Biochemist: The target is the DUF2158 domain-containing protein from Adhaeribacter rhizoryzae: MLPCYYLPSSTALNFLLTNFYFKNMPKNFKTGDSVILKSGNKMMTVDYLTKTGLYNCRWYEGMALKEATFNPEDLLLKNRKHG

The starting nanobody is: QVQLVESGGGLVQAGGSLRLSCAASGRTVSDYDMGWFRQAPGKERESVAAIERYSGNTHYADSVKGRFTISRDNSKNTVYLQMNSLKPEDTAVYYCAAIRSGRDMDVANAPYWGQGTQVTVSS

The two are predicted to dock like this:
């Protein structure tokens, strides 16, 4: 049942309305960072940056390992651990 | 390629304890989320415990919470499963697994498996 993928997409309207002055402010997440969606409370771990600029993130629901890709603009850093 | 070898299984009375070991070679255990799985005769393999590679956070099946503890010793390149208060329903072959990133999959699709160690709990 669990949603396996979340692929946020920019809409053409968002692209047209923003002038993207802030699009170049990097969201510099690193592998191992604990992150959360701005729209939710699920704690996830950043795994890697995809070639399309989305971050692959992982989390557990019970014993089920879930993963999906997310737009960095939808994520908040919650914790950064070494190593 | 990582190679995983489990040990520590055996016959034990209900209420007893065992510690399973999973020795890794070829790669370090800290490169993976590591898990323990089990398969009883006639049943599907199920996940038991996992430890996350970056955070060290642990996860347990409800049936073993409070009784089983997964741990990792990077200096020995080994993952452990401490099993306490064993019950006959814990009887199974226990497998160690190194879990790769990539897909939203249940733990049955972890990429690297050991050969398994038998645990038998008698009443």
């Amino acid at each position: 049942m669990l949603p396996c993928y979340y692929l946020p997409s920019s809409t053409a309207l968002n692209f047209l309305l923003t002038n993207f002055y802030f699009k170049n402010m990097p969201k510099n997440f690193k592998t191992g960072d604990s992150v959360i969606l701005k729209s939710g409370n699920k704690m996830m771990t950043v795994d890697y940056l995809t070639k399309t600029g989305l971050y692959n993130c992982r989390w557990y629901e019970g014993m089920a390992l879930k993963e999906a890709t997310f737009n960095p603009e939808d994520l908040l850093l919650k914790n950064r651990k070494h190593g | 390629q990582v190679q995983l070898v489990e040990s520590g299984g055996g016959l034990v009375q209900a209420g007893g304890s065992l510690r399973l070991s999973c020795a890794a070679s070829g790669r370090t255990v800290s490169d993976y989320d590591m898990g323990w799985f089990r398969q009883a005769p006639g049943k599907e393999r199920e996940s038991v415990a996992a430890i996350e590679r970056y955070s060290g956070n642990t996860h347990y099946a409800d049936s073993v919470k409070g009784r089983f503890t997964i741990s990792r010793d990077n200096s020995k390149n080994t993952v452990y499963l401490q099993m306490n208060s064993l019950k006959p329903e814990d009887t199974a072959v226990y497998y160690c697994a190194a879990i790769r990133s990539g897909r939203d999959m249940d733990v049955a699709n972890a990429p690297y498996w050991g050969q398994g160690t038998q645990v038998t709990v008698s009443s």

Structural biologist: All structures and binding changes here are computed predictions, not experimental observations.

Biochemist: Numbering sequentially along each chain, does Y54N+M105F strengthen the nanobody's binding?

Structural biologist: No, predicted binding weakens. Y54 in CDR2 rests against target T31, G32 and T45, while M105 in CDR3 grazes target L65. The variant has no reliable pose. Asparagine may be too small and polar to replace that packing, but either substitution could be responsible.

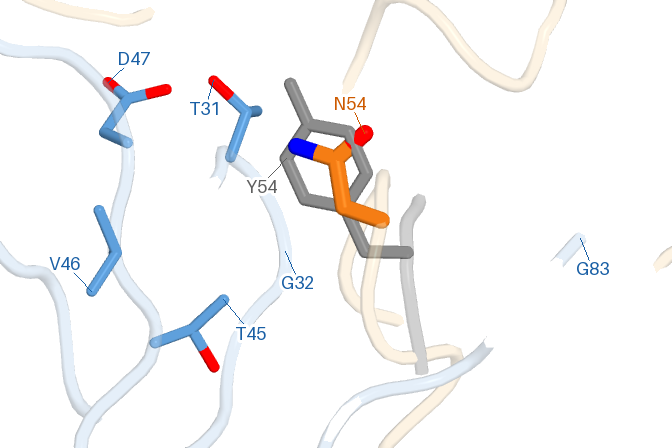
Y54N near target T31, G32 and T45, with the old side chain gray, the new one orange and target residues blue. The close-ups each come from a single predicted structure, whose polar contacts are dashed; the discussion ignores those that don't recur across predictions.

Biochemist: Any binding benefit from R100P+D106S?

Structural biologist: No predicted benefit or harm, so the start remains the running best. Both arginine and proline at CDR3 position 100 only brush target R58, and position 106 makes no lasting contact. Binder H59 loses its packing against target M63.

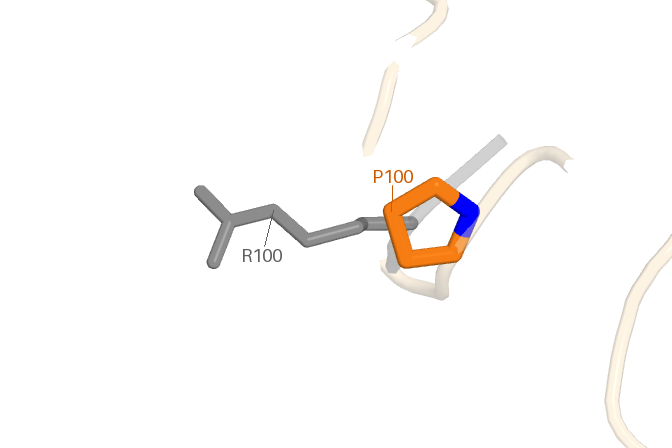
The binder's R100P substitution in close-up.

Biochemist: Would D33F+I99L+G102F+D104F be worth keeping?

Structural biologist: No, modelled binding declines sharply. D33 in CDR1 forms a salt bridge with target R58 and a hydrogen bond to target Y60, and phenylalanine can make neither. Binder G102 bonds through its backbone to target E67, where a ring may not fit, while I99 and D104 hardly engage. Without a dependable new pose, these reasons are inferences.

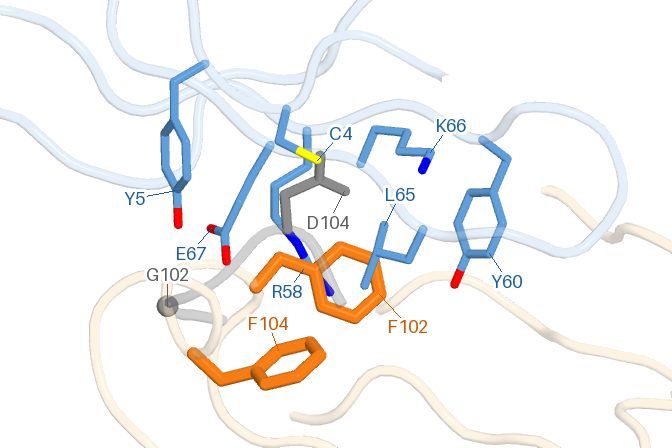
G102F and D104F overlaid on the earlier pose, near target R58, Y60, L65 and E67.

Biochemist: E52D+M105R would impair recognition of the target. True?

Structural biologist: Not true; predicted recognition improves, making this the running best. At CDR2 position 52, the shorter aspartate keeps the packing against target Y60 and adds a salt bridge to target R58, probably by placing its charge better. Binder Y54 also gains packing against target D47 and R58. R105 loses methionine's slight contact with target L65, though it may still contribute.

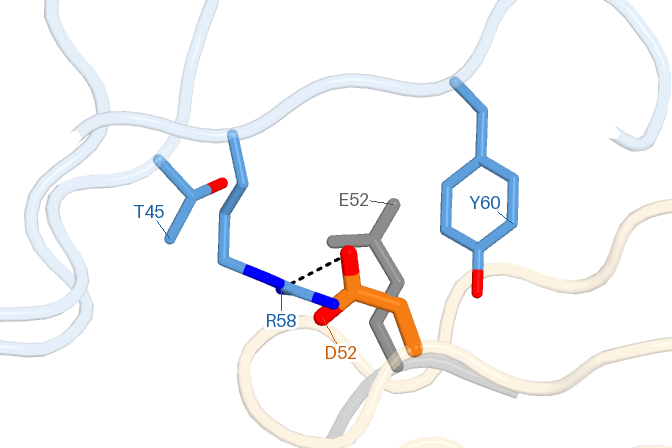
E52D beside target T45, R58 and Y60.

Biochemist: Does A50Q+R103N bring stronger binding than the running best?

Structural biologist: No, computed binding weakens. Q50 in CDR2 adds a hydrogen bond to target Y60, but N103 in CDR3 loses arginine's packing against target Y48, and the pose shifts. Binder R53 gains a salt bridge to target D47, whereas binder D52 loses its bridge to target R58. Binder R100 also approaches that arginine, so the rearranged charges may be less favorable overall.

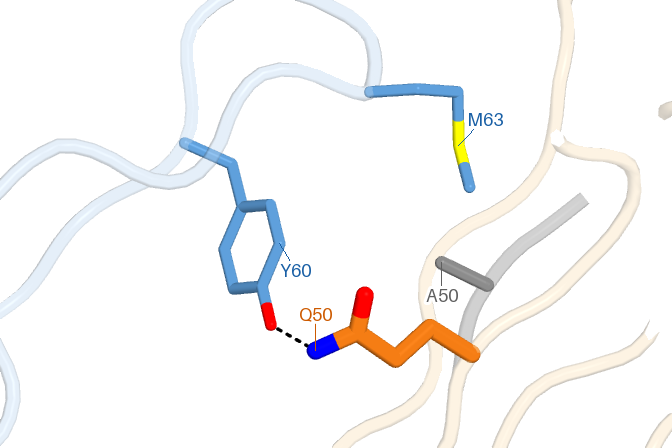
A50Q beside target Y60 and M63.

Biochemist: Is there any benefit from S55A+H59F+S101D+D104S?

Structural biologist: None. It's a large predicted liability, with no credible pose. Beforehand, the binder's S55 backbone bonds to target K81, H59 lies against target Y60, and D104 has no stable partner. Binder S101 hydrogen-bonds to target D47, so aspartate there could set two negative charges together.

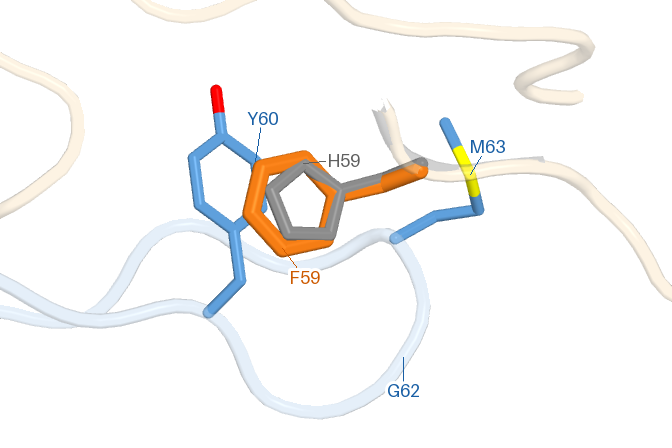
H59F overlaid on the earlier pose, near target Y60, G62 and M63.

Biochemist: If Y54N+R105Q were adopted, would it be worth keeping?

Structural biologist: No, expected binding falls steeply, and the pose becomes uncertain. Binder R105 has no steady partner here, but Y54 covers target T31, G32, T45, D47 and R58 and hydrogen-bonds to that aspartate. Both steps containing Y54N have lost ground, suggesting that this patch needs more packing surface than asparagine offers.

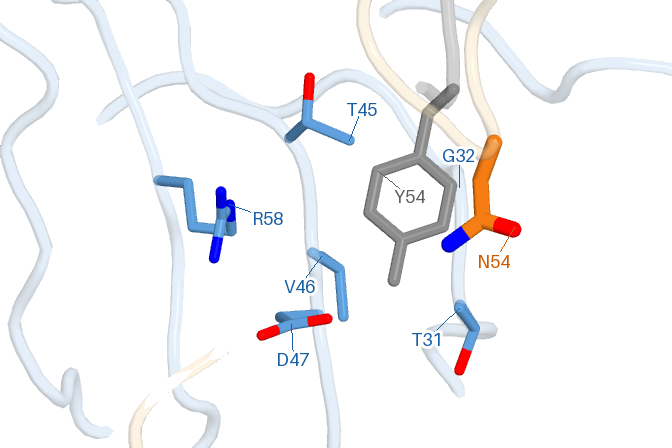
Y54N beside target T31, T45, D47 and R58.

Biochemist: Y54I+S55T would impair recognition. True?

Structural biologist: Not true; recognition is predicted to improve, and this becomes the running best. I54 gives up tyrosine's hydrogen bond but still contacts target T31, D47 and R58. T55 trades a backbone bond to target K81 for packing against target T45, so these branched residues seem to share the patch.

Binder D52 gains a hydrogen bond to target Y60, and binder R53 a salt bridge to target D47. That may offset the contacts lost from binder D33 and A50 to target Y60, and from binder G102 to target E67.

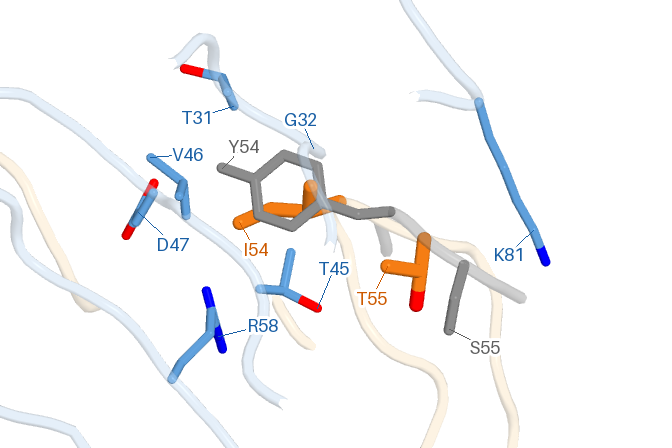
Y54I and S55T near target T31, T45, D47, R58 and K81.

Biochemist: Does D52R+I54V+T55I+S101T make binding stronger?

Structural biologist: No, predicted binding is far weaker, with no trustworthy pose. D52R replaces an acidic partner of target R58 with a like charge, a plausible cause. The substitutions at binder positions 54 and 55 also reshape the packing side chains, while S101 has only glancing contacts to lose.

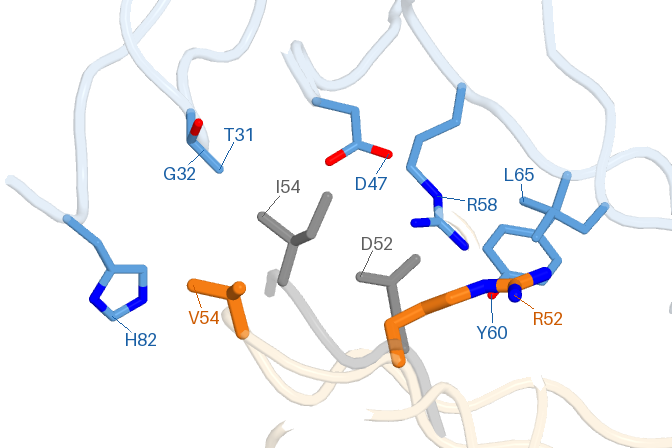
D52R and I54V overlaid on the earlier pose, near target T31, D47, R58 and Y60.

Biochemist: Any binding benefit from T28P+A50L+N57S+I99T?

Structural biologist: Yes, a predicted benefit, and all four carry forward. Alanine at binder position 50 scarcely reaches target M63, whereas leucine settles against it, a good hydrophobic match for methionine. The other positions make no persistent contact before or after. L50 is the visible explanation, but effects on loop shape can't be excluded.

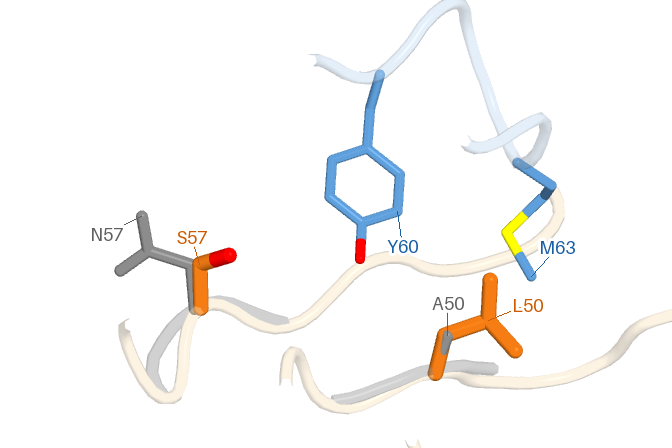
A50L and N57S with target Y60 and M63.

Biochemist: Would D52G+I54S+R103G+R105F be worth adopting?

Structural biologist: No, modelled binding drops greatly, leaving no reliable pose. In the running best, R105 now forms a salt bridge with target E67. This step removes that charge, the acid facing target R58, the hydrophobic bulk of I54 and the side chain lying against target Y48. Any of these losses could matter.

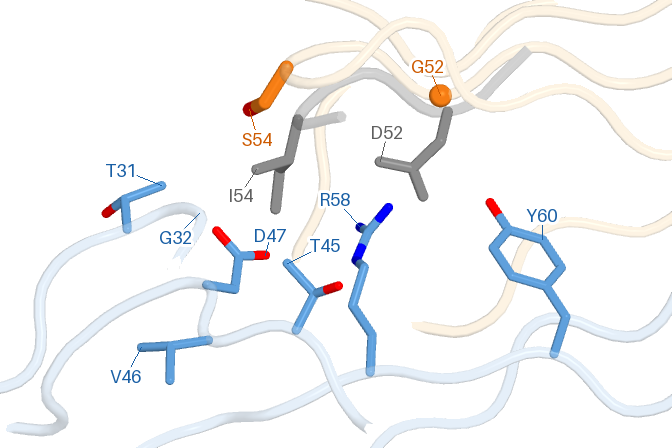
I54S and D52G overlaid on the earlier pose, near target T31, D47, R58 and Y60.

Biochemist: I'd like to test a statement: L50I+I54L+S57G+S101G would impair recognition. True?

Structural biologist: True, predicted recognition is impaired. I50 still meets target M63, L54 exchanges target T31 for T45, and position 57 stays unengaged. G101 loses the hydrogen bond that serine now makes to target R58. That loss, or extra flexibility from the glycines, may explain the decline.

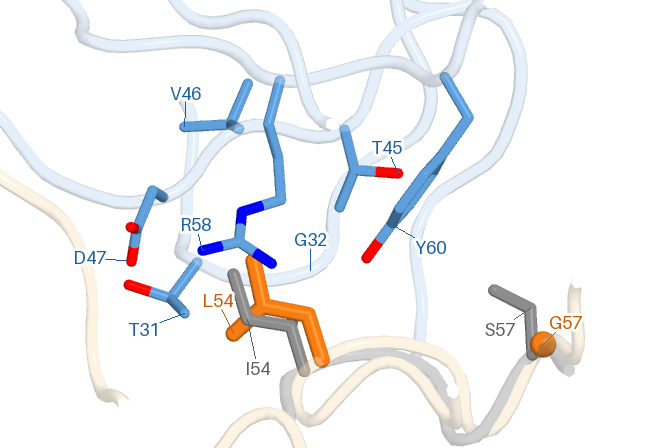
I54L and S57G near target T31, T45, D47 and R58.

Biochemist: Does D52P+I54Y+S101N+G102S give stronger binding?

Structural biologist: No, computed binding weakens greatly, and no convincing pose emerges. Proline cannot reproduce binder D52's polar bonds to target R58 and Y60, and may distort CDR2. Binder S101's hydrogen bond is also at risk, while G102 only skims the target. Tyrosine at 54 is accommodated in earlier designs, making it a less obvious suspect.

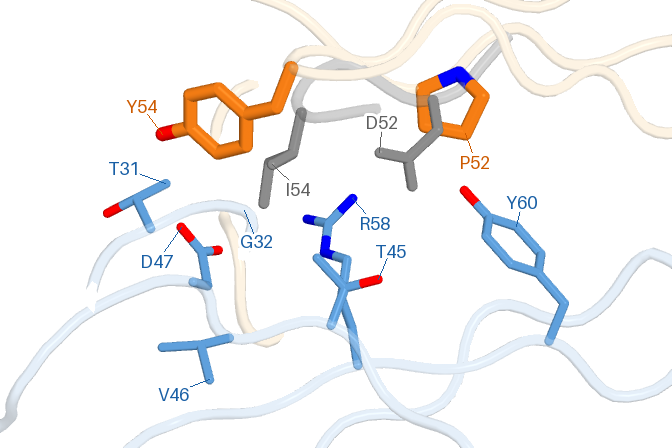
I54Y and D52P overlaid on the earlier pose, near target T31, D47, R58 and Y60.

Biochemist: Any gain from D52E+R53W?

Structural biologist: None. It's a major predicted liability, with the pose unresolved. Tryptophan cannot replace binder R53's salt bridge to target D47. Glutamate keeps the charge at 52, but in the starting design it makes no bridge to target R58, so both charge pairs may be lost.

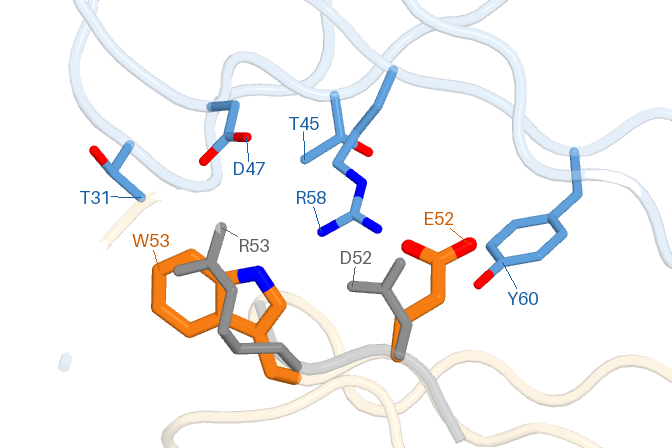
R53W and D52E beside target D47, R58 and Y60.

Biochemist: If L50M+T55N+H59F+S101W were adopted, would it be worth keeping?

Structural biologist: No, expected binding declines. M50 and F59 preserve the packing against target M63 and Y60, respectively. But N55 only grazes target T45, and W101 loses serine's bond to target R58 without finding another partner. Those two losses seem the likelier causes.

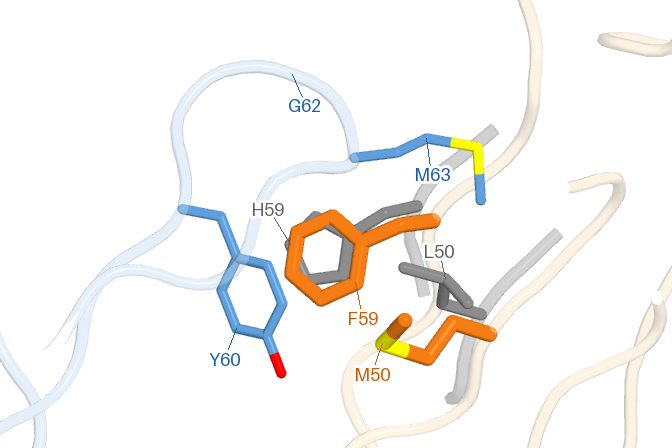
H59F and L50M beside target Y60, G62 and M63.

Biochemist: I54P+R105T would impair recognition. True?

Structural biologist: True, and severely so in the prediction. P54 touches target R58 but loses isoleucine's contacts with target T31 and D47. T105 gives up the salt bridge to target E67 and merely brushes target L65. Packing and charge pairing go together here, so their costs can't be separated.

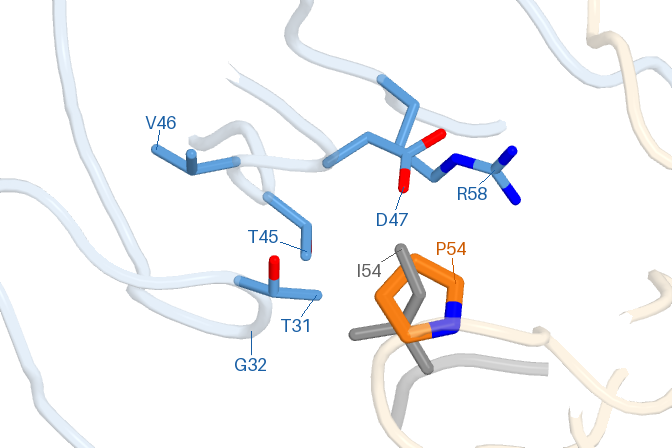
I54P beside target T31, D47 and R58.

Biochemist: Does R53K+G102V bind more strongly than the running best?

Structural biologist: No, predicted binding weakens. K53 loses the salt bridge to target D47 yet stays near the positive target R58, apparently keeping the repulsion without the attraction. Arginine's broader charged group may suit this site better. Binder position 102 just exchanges faint contacts with target D47 and Y48 for one with target E67.

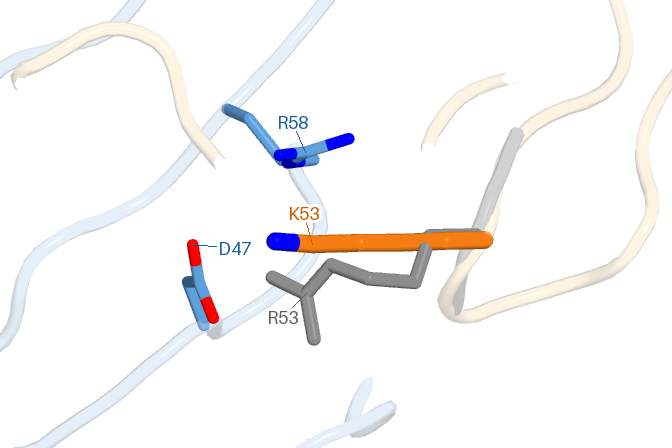
R53K beside target D47 and R58.

Biochemist: Any binding benefit from D33W+R53K+R103Y+R105V?

Structural biologist: None; the modelled penalty is large. Binder D33, R53 and R105 pair with target R58, D47 and E67, respectively, and all are replaced, along with the arginine against target Y48. Disrupted charge pairing is a reasonable inference, though there is no dependable pose to inspect.

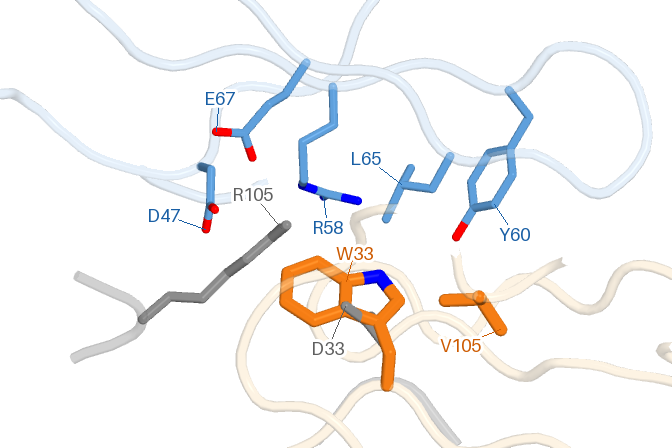
D33W and R105V overlaid on the earlier pose, near target R58, Y60 and E67.

Biochemist: Would R53G+R103G be worth keeping?

Structural biologist: No, predicted binding declines sharply. G53 loses the salt bridge to target D47, and G103 retains only a light touch on target D47 and Y48. The pose shifts, and a new backbone bond from binder G102 to target D47 apparently cannot compensate for the missing arginines.

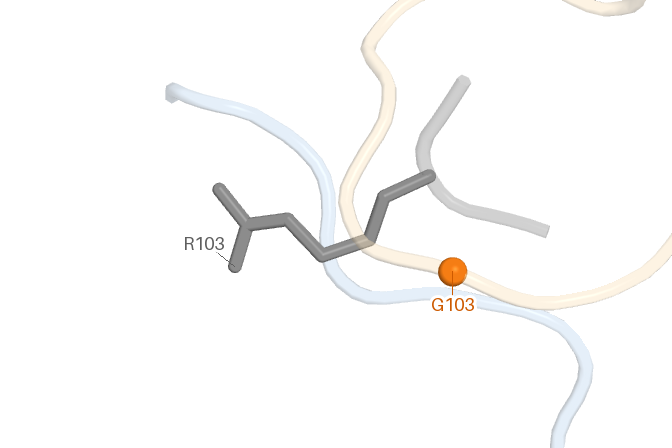
R103G, with the old binder laid onto the new pose.

Biochemist: Which design is best overall?

Structural biologist: The one carrying T28P+A50L+E52D+Y54I+S55T+N57S+I99T+M105R. Its predicted binding is far better than the start's, with moderate confidence in the interface. Its sequence is: QVQLVESGGGLVQAGGSLRLSCAASGRPVSDYDMGWFRQAPGKERESVALIDRITGSTHYADSVKGRFTISRDNSKNTVYLQMNSLKPEDTAVYYCAATRSGRDRDVANAPYWGQGTQVTVSS

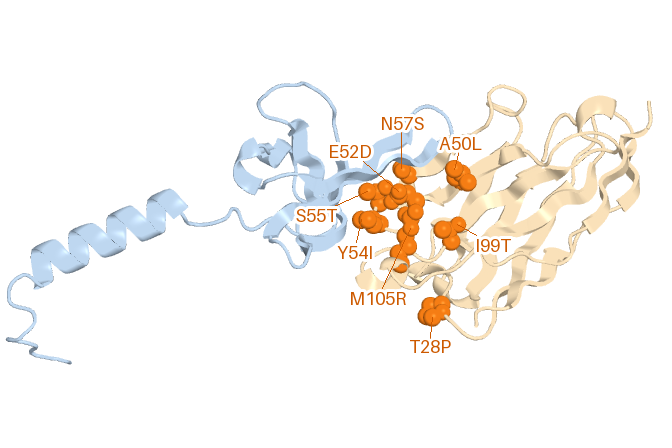
The final complex, with the target pale blue, the binder pale orange and side chains that differ from the start as orange spheres.

Biochemist: What does this target want from a binder?

Structural biologist: The predictions favor matched charges across its strands: binder D33 and D52 against target R58, binder R53 against target D47, and binder R105 against target E67. Around these, they favor hydrophobic L50 beside framework S47 on target M63, branched I54 on target T31, D47 and R58, and T55 on target T45. Binder D52 and H59 hold target Y60, a small serine at 101 bonds to target R58, and binder R103 lies against target Y48.

They disfavor variants that remove or reverse those charges, put asparagine, serine or proline at 54, or add bulk at 101 and 102. Even conservative swaps such as D52E and R53K appear in variants predicted to bind worse. Since every step combines substitutions, each individual preference remains an inference.